The target was an acyl carrier protein from Mycoplasmatota, a small helical protein of the kind that holds growing fatty acid chains. The binding site spanned parts of its helices and neighbouring loops, mixing hydrophobic and acidic side chains. The binder was a nanobody, numbered sequentially along its chain instead of by an antibody scheme. All structures and binding effects here were predicted by computation, not measured in a laboratory.

Target sequence: MKKLIYDKLRSFTNKSFKDDDDIYSIGIDSLDFVELITDVEEKYKIEITDEELLKVKTVKDVVDLIESKLQK

Starting nanobody: QVQLQESGGGLVQAGGSLRLSCAASGRTDSIWRIGWFRQAPGKEREFVATIFWLFGDTYYTDSVKGRFTISRDNAKNTVYLQMNSLKPDDTAVYYCAASVSFRGPFDSPGGYSYWGQGTQVTVSS

The two are predicted to dock like this:
């Protein structure tokens, strides 16, 4: 999952980034972010709330949030 | 839970400039985007510009690109619309609007849940 999220993020930006980087500063825009979230929700049949997304600060936070919705 | 108040409207000659302000209060930490819409008499409310709160990216309707600039004061929970090279066709009541959801269209009134009361902009020839 982490690799898939990183690959999707790299499709939106040429900048290097890592887990502790601020997601709002890696060179993606709001439409890119919405696309990532909605694609993941559709593909894996999960729902991520606005409240959960407001807590996201880092690249790792995005990965952790998505993985938490997929855990079995 | 979000309150918005517009200011800065008025009467201006064609070619002139105005700056509108939209002051947000209440649960402002929940805002995903602030947009400006306008409504001329007998017409539907139409999209002008939006700014996304966290990423800071901006979007404009084609007829205002290069003339209007939306911006945010990061200390004041205030969004501005700088309107330059104004035309009579820009005459309308201007509304600011807020969305607390990342979902929904940013360029349609239906994508916004909180609205200001409007400020009149009149551009004379």
């Amino acid at each position: 999952m982490k690799k898939l999220i990183y690959d999707k993020l790299r499709s939106f930006t040429n900048k290097s980034f890592k887990d502790d980087d601020d997601i709002y500063s890696i060179g993606i825009d709001s439409l890119d972010f919405v696309e990532l979230i909605t694609d993941v929700e559709e593909k894996y049949k999960i729902e991520i709330t606005d409240e959960e997304l407001l807590k996201v600060k880092t690249v790792k936070d995005v990965v952790d949030l998505i993985e938490s919705k997929l855990q079995k | 839970q979000v309150q918005l108040q517009e200011s800065g409207g008025g009467l201006v000659q064609a070619g002139g400039s105005l700056r509108l302000s939209c002051a947000a209060s209440g649960r402002t930490d929940s805002i995903w985007r602030i947009g400006w819409f306008r409504q001329a008499p007998g017409k539907e409310r139409e999209f002008v510009a939006t700014i996304f709160w966290l990423f800071g990216d901006t979007y404009y309707t084609d007829s205002v690109k290069g003339r209007f600039t939306i911006s945010r004061d990061n200390a004041k929970n205030t969004v501005y619309l700088q309107m330059n090279s104004l035309k009579p066709d820009d005459t309308a009541v201007y509304y600011c609007a807020a969305s607390v959801s990342f979902r929904g269209p940013f360029d349609s009134p239906g994508g916004y849940s909180y609205w200001g009361q409007g400020t009149q902009v009149t551009v004379s020839s």

At the start, the binder's CDR2 lay against target Y24 and the stretch from I28 to F33. Its CDR3 reached target L31, V34, I37, E41, I48, D50 and L53, while W32 in CDR1 rested on target F33, L53 and L54. Each round edited the current lead, initially this nanobody, and was compared with it. Edits always refer to the binder.

Round 1 tried F52E in CDR2, and the predicted effect was negative. The glutamate touched target S30 as the phenylalanine had, but binder D57 lost its packing on S30, and F102 lost its packing on target I37 and D50. Another negative charge near target D29 may have been unwelcome. The edit was dropped.

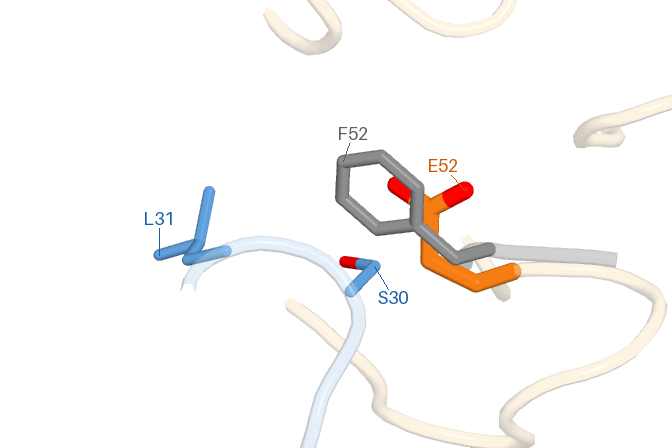
F52E beside target S30 and L31, with the old side chain gray, the new one orange and target residues blue. Here and below, any dashes link polar atoms that lie close in one sampled model; the text counts only contacts that most of the models share.

In round 2, L54F+F106W left predicted binding about the same. Binder F54 kept the contact with target Y24 and added target L54, while W106 in CDR3 lay on target L31 as before. The larger side chains seemed to fit without benefit, and the lead stood.

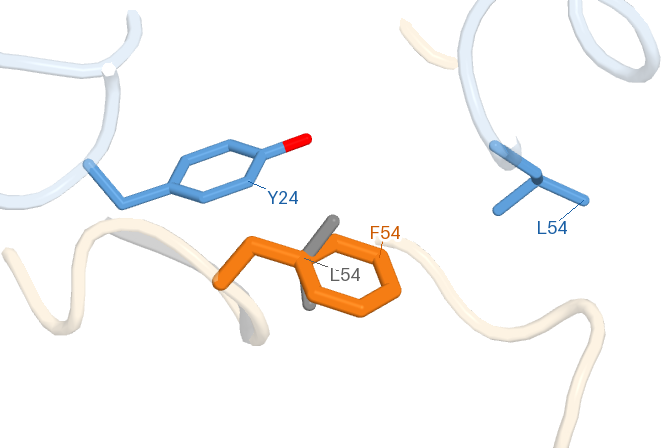
L54F with target Y24 and L54.

Round 3 combined F52H+L54I+F55Y+R103Q, which was predicted to weaken binding greatly. No reliable pose emerged. Binder F55 had nestled among target Y24, I28, D29, S30 and F33, and R103 had formed a salt bridge with target E41. Adding a hydroxyl to the former or neutralising the latter could have hurt, but no single edit could be blamed.

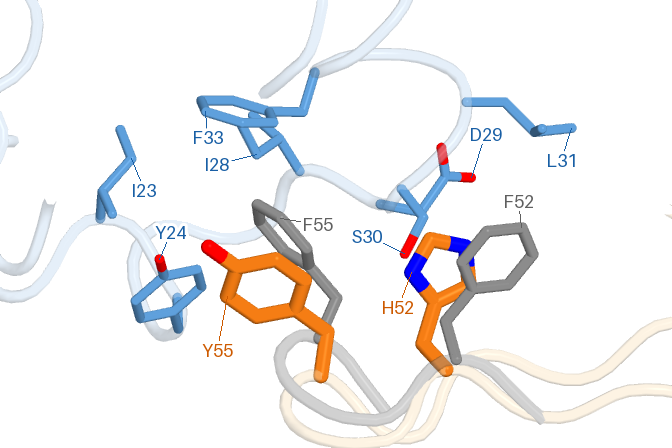
F55Y and F52H laid onto the earlier design's pose, near target Y24, I28, D29, S30 and F33.

With L54F+S101Y in round 4, the predicted effect was neutral. Binder F54 again reached target Y24 and L54. In CDR3, Y101 gave up the serine's hydrogen bond to target D50, while R103 gained a salt bridge to that residue, perhaps compensating. Neither edit was kept.

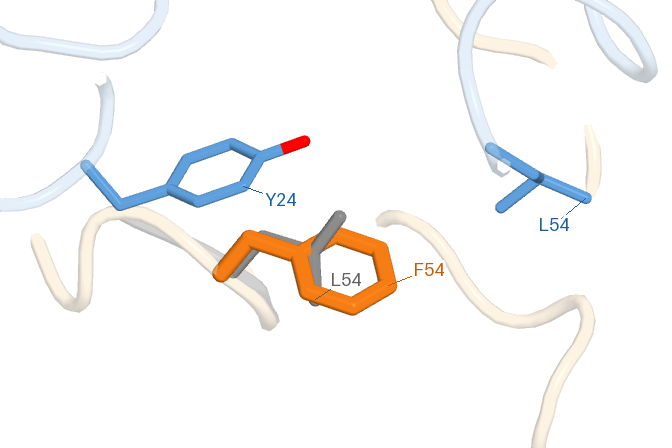
L54F alongside target Y24 and L54.

Round 5 introduced F52A+F102I, and the predicted effect was positive. Binder A52 only grazed target S30, and I102 kept target V34 and L53 while losing the phenylalanine's contacts with I37 and D50. Elsewhere, binder R33 gained a hydrogen bond to target S30, and R103 a salt bridge to D50. The smaller side chains may have let their neighbours settle closer, though their separate contributions were unknown. This became the current lead.

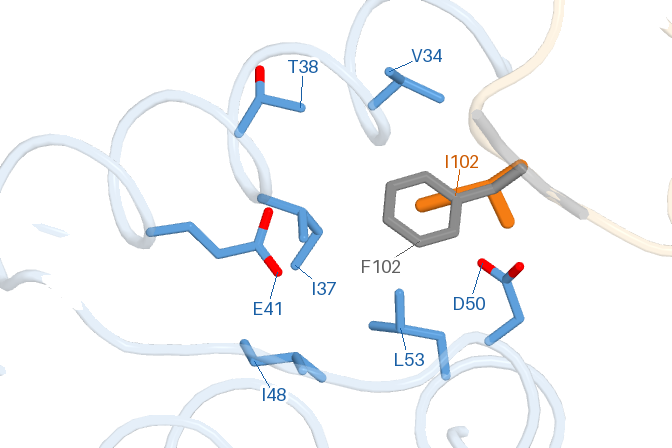
F102I among target V34, I37, D50 and L53.

A52F+I102R, in round 6, made little difference to predicted binding. Binder F52 touched target S30 and L31, and R102 formed salt bridges with target E41 and D50 and a hydrogen bond to the I48 backbone. However, binder R33 lost its bond to target S30, W32 left target F33, and binder L54 left target Y24. Gains and losses apparently cancelled, so the lead stayed.

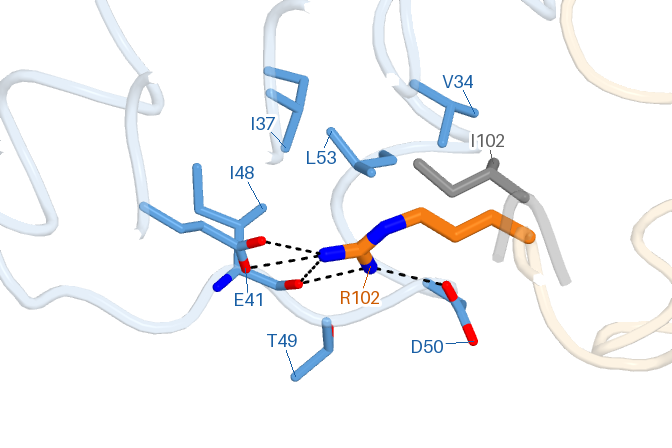
I102R with target V34, E41, I48, D50 and L53.

Round 7 tested A52D alone, and the predicted effect was strongly negative. The aspartate hydrogen-bonded to target S30, but binder R33 no longer did, and binder W32 and L54 shifted off target F33 and Y24, respectively. Similar shifts had been tolerated in round 6, so the charge was the likelier problem. As with F52E, an acid near target D29 and binder D57 probably cost more than it returned.

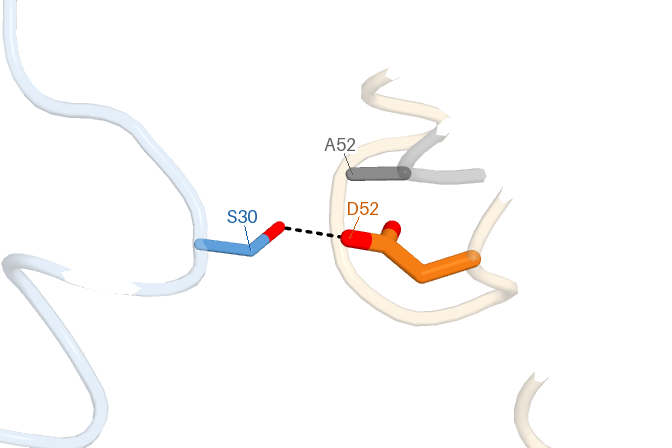
A52D next to target S30.

In round 8, A52F+L54I+D57N+I102Y was predicted to weaken binding sharply. Binder Y102 made extensive contacts, including hydrogen bonds to target E41 and the I48 backbone, and I54 stayed on target Y24. But N57 lost the aspartate's bond to the target S30 backbone, and the bonds gained in round 5 disappeared. A well-connected side chain did not rescue the set, which was discarded.

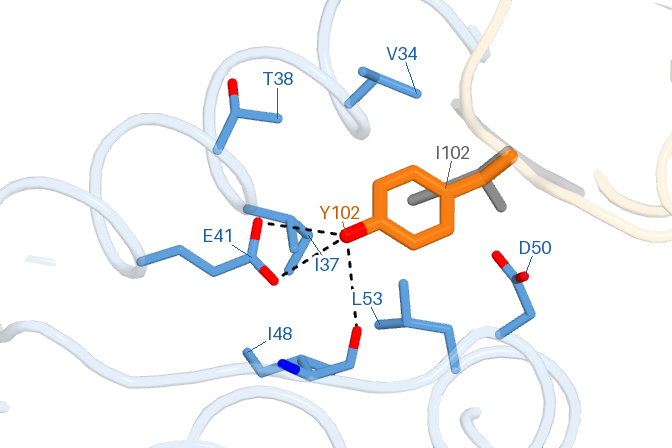
I102Y among target V34, I37, E41, I48, D50 and L53.

Round 9 made D29N in the binder's CDR1, with no appreciable predicted effect. Both side chains merely brushed target L54, so charge at this peripheral position seemed to matter little. The lead was retained.

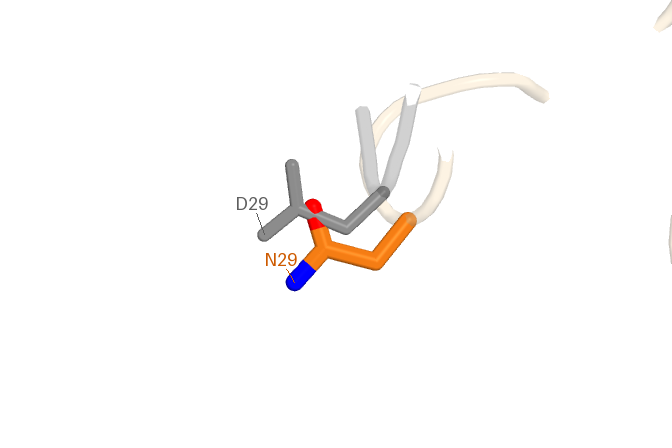
D29N, with no target residue close enough to be drawn.

For S101Y+I102K in round 10, the predicted effect was large and negative. Binder Y101 lost the hydrogen bond to target D50, and K102 kept target L53 but lost V34. Since S101Y had been tolerated in round 4, suspicion fell on the lysine. Unlike the earlier arginine, it brought a charge to this hydrophobic patch without finding a salt bridge.

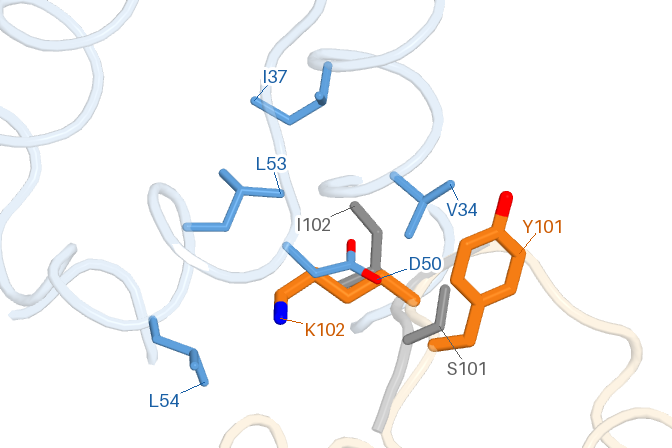
I102K and S101Y near target V34, I37, D50, L53 and L54.

Round 11 tried L54Y, which was predicted to strengthen binding. The tyrosine lay against target Y24, just as the leucine had, so the contacts did not explain the gain. Aromatic rings can pair well, but phenylalanine here had brought no benefit in its paired edits, hinting at a role for the hydroxyl. Binder Y54 was carried forward in the new lead.

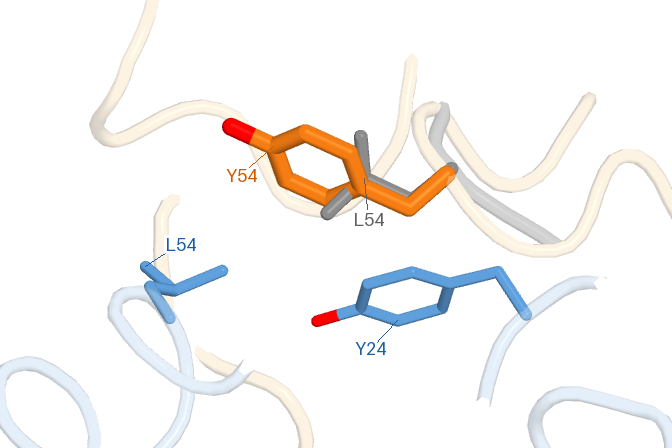
L54Y with target Y24 and L54.

The predicted effect of F55V+D57E+S101G+R103A in round 12 was strongly negative, and the complex could not be modelled with confidence. Together these edits shrank the ring beside target I28 and F33, lengthened the acid bonded to target S30, and removed the side chains engaging target E41 and D50. Their individual costs could not be separated.

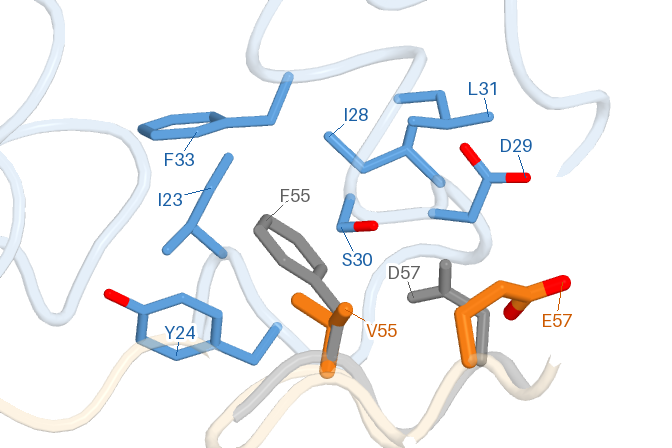
F55V and D57E laid onto the earlier design's pose, near target Y24, I28, D29, S30 and F33.

In round 13, V100S in CDR3 left predicted binding essentially unchanged. The valine had only skimmed target D50, and the serine skimmed D50 and L54. Binder I102 gained packing and a backbone hydrogen bond with target D50, but the edit was not adopted.

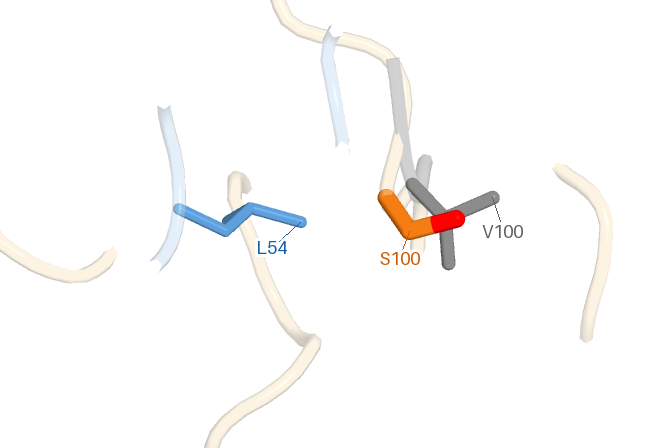
V100S near target L54.

Round 14 combined R33M+V100S+R103Y+G104A, and the predicted effect was positive. Binder Y103 traded the arginine's salt bridges for packing on target I37, T38, E41, D50 and L53, while hydrogen-bonding to E41 and the I48 backbone. A ring tipped with a hydroxyl plausibly suited this partly oily, partly polar surface.

The accompanying changes were mixed. Binder M33 lost the bond to target S30, S100 stayed peripheral, and A104 made no lasting contact. A backbone bond from binder I102 to target D50 appeared as the bond from S101 vanished. The gain belonged to the whole set, which became the current lead.

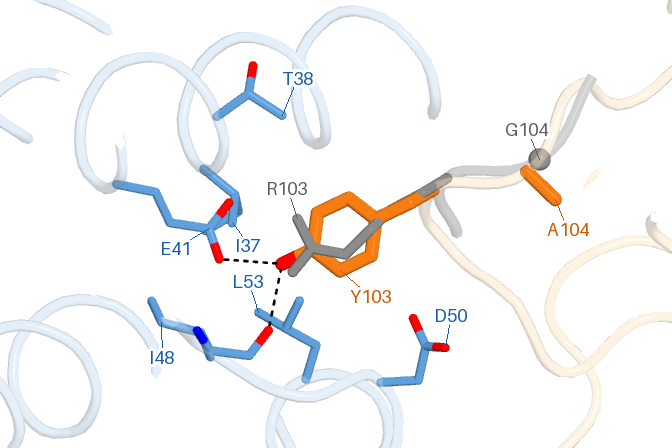
R103Y and G104A with target I37, T38, E41, I48, D50 and L53.

I31F+Y103M, in round 15, was predicted to weaken binding substantially. Binder position 31 in CDR1 hardly met target L54 before or after. M103, however, retained only target I37 and lost the tyrosine's hydrogen bonds. This suggested that a hydrophobic side chain alone was insufficient there, and the lead stood.

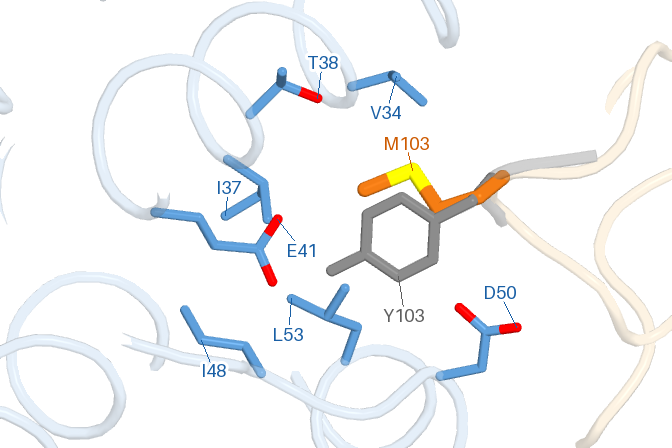
Y103M among target I37, T38, E41, I48, D50 and L53.

Round 16 brought D29F+S30F+Y54F+I102S, with a strongly negative predicted effect and no dependable pose. The edits put bulky rings at the edge of CDR1, removed the hydroxyl from binder Y54, and replaced the isoleucine on target L53 with a small polar residue. Any of these might have contributed.

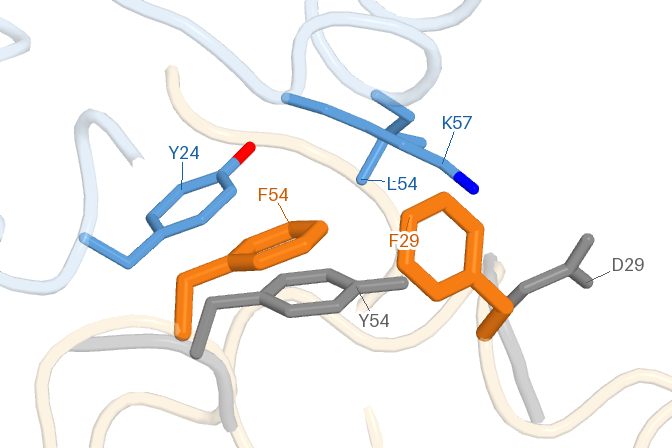
D29F and Y54F laid onto the earlier design's pose, near target Y24, L54 and K57.

In round 17, D57S alone was predicted to weaken binding severely, leaving no trustworthy pose. Binder D57 had sat close to the like-charged target D29, so removing its charge might have looked helpful. Yet it also hydrogen-bonded to both the side chain and backbone of target S30. Those bonds probably outweighed the repulsion, and the shorter, neutral serine apparently could not replace them.

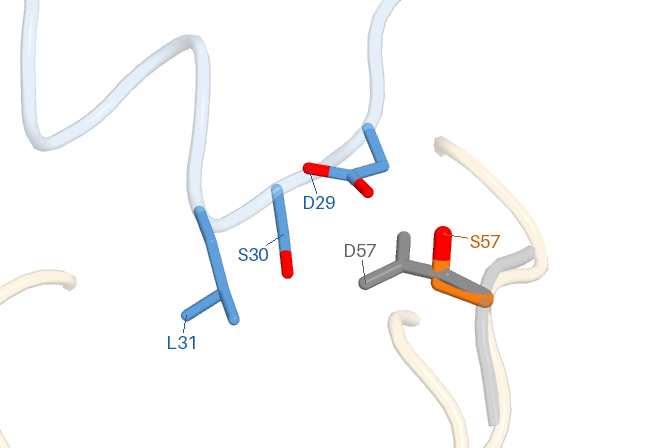
D57S laid onto the earlier design's pose, beside target D29, S30 and L31.

Round 18 paired Y103W+F106N, and the predicted effect was negative. Binder W103 lay on target V34, I37 and E41 and hydrogen-bonded to D50, but lacked the tyrosine's bonds to E41 and the I48 backbone. N106 largely lost touch with target L31. Either loss could have accounted for the decline, and the pair was dropped.

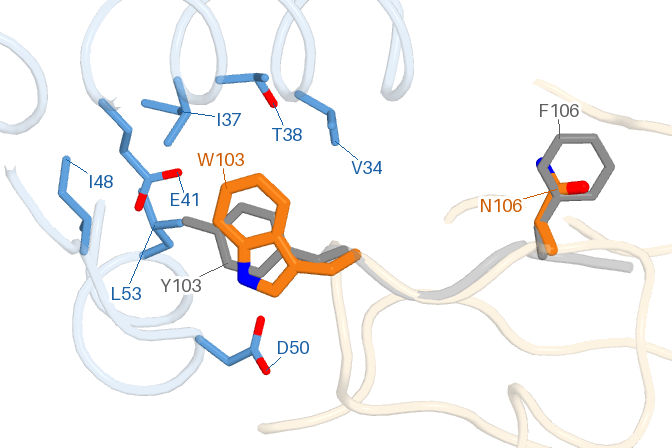
Y103W and F106N with target V34, I37, E41, I48 and D50.

With I31M+F55L in round 19, predicted binding weakened greatly. Binder M31 remained at the margin, near target L54. L55 kept target Y24, I28 and S30 but no longer reached D29 or F33. The leucine probably filled this hollow less fully than the phenylalanine ring, though it was not tested alone.

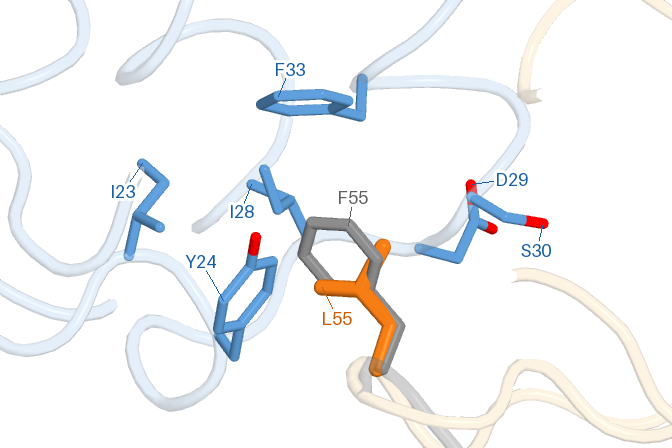
F55L among target Y24, I28, D29, S30 and F33.

The best design overall was the lead from round 14, carrying R33M+F52A+L54Y+V100S+F102I+R103Y+G104A. It was predicted to bind far more strongly than the starting nanobody, and its interface was modelled with confidence.

Final sequence: QVQLQESGGGLVQAGGSLRLSCAASGRTDSIWMIGWFRQAPGKEREFVATIAWYFGDTYYTDSVKGRFTISRDNAKNTVYLQMNSLKPDDTAVYYCAASSSIYAPFDSPGGYSYWGQGTQVTVSS

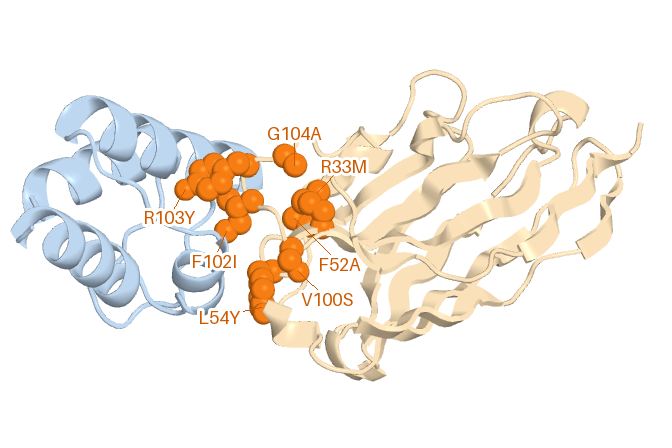
The whole final complex, with the target pale blue, the binder pale orange and side chains that differ from the start as orange spheres.

For this target, the predictions favored a binder anchored through both CDR2 and CDR3. In CDR2, they favored tyrosine at 54 against target Y24, phenylalanine at 55 reaching target I28 and F33, and aspartate at 57 bonded to target S30. In CDR3, the preferred combination had isoleucine at 102 on target L53 and tyrosine at 103, joining packing around target I37 with hydrogen bonds to E41 and the I48 backbone. Binder W32 supported these on target F33 and L54, as did Y59 and F106 on target L31.

The clearest things to avoid, by these predictions, were an acid at binder position 52 and the loss of binder D57. Combined edits also argued, less directly, against shrinking F55, putting lysine or serine at 102, or replacing Y103 with methionine or tryptophan. Although the site was acidic, added salt bridges did not reliably help, and the best predicted interface relied on packing and well-placed hydrogen bonds.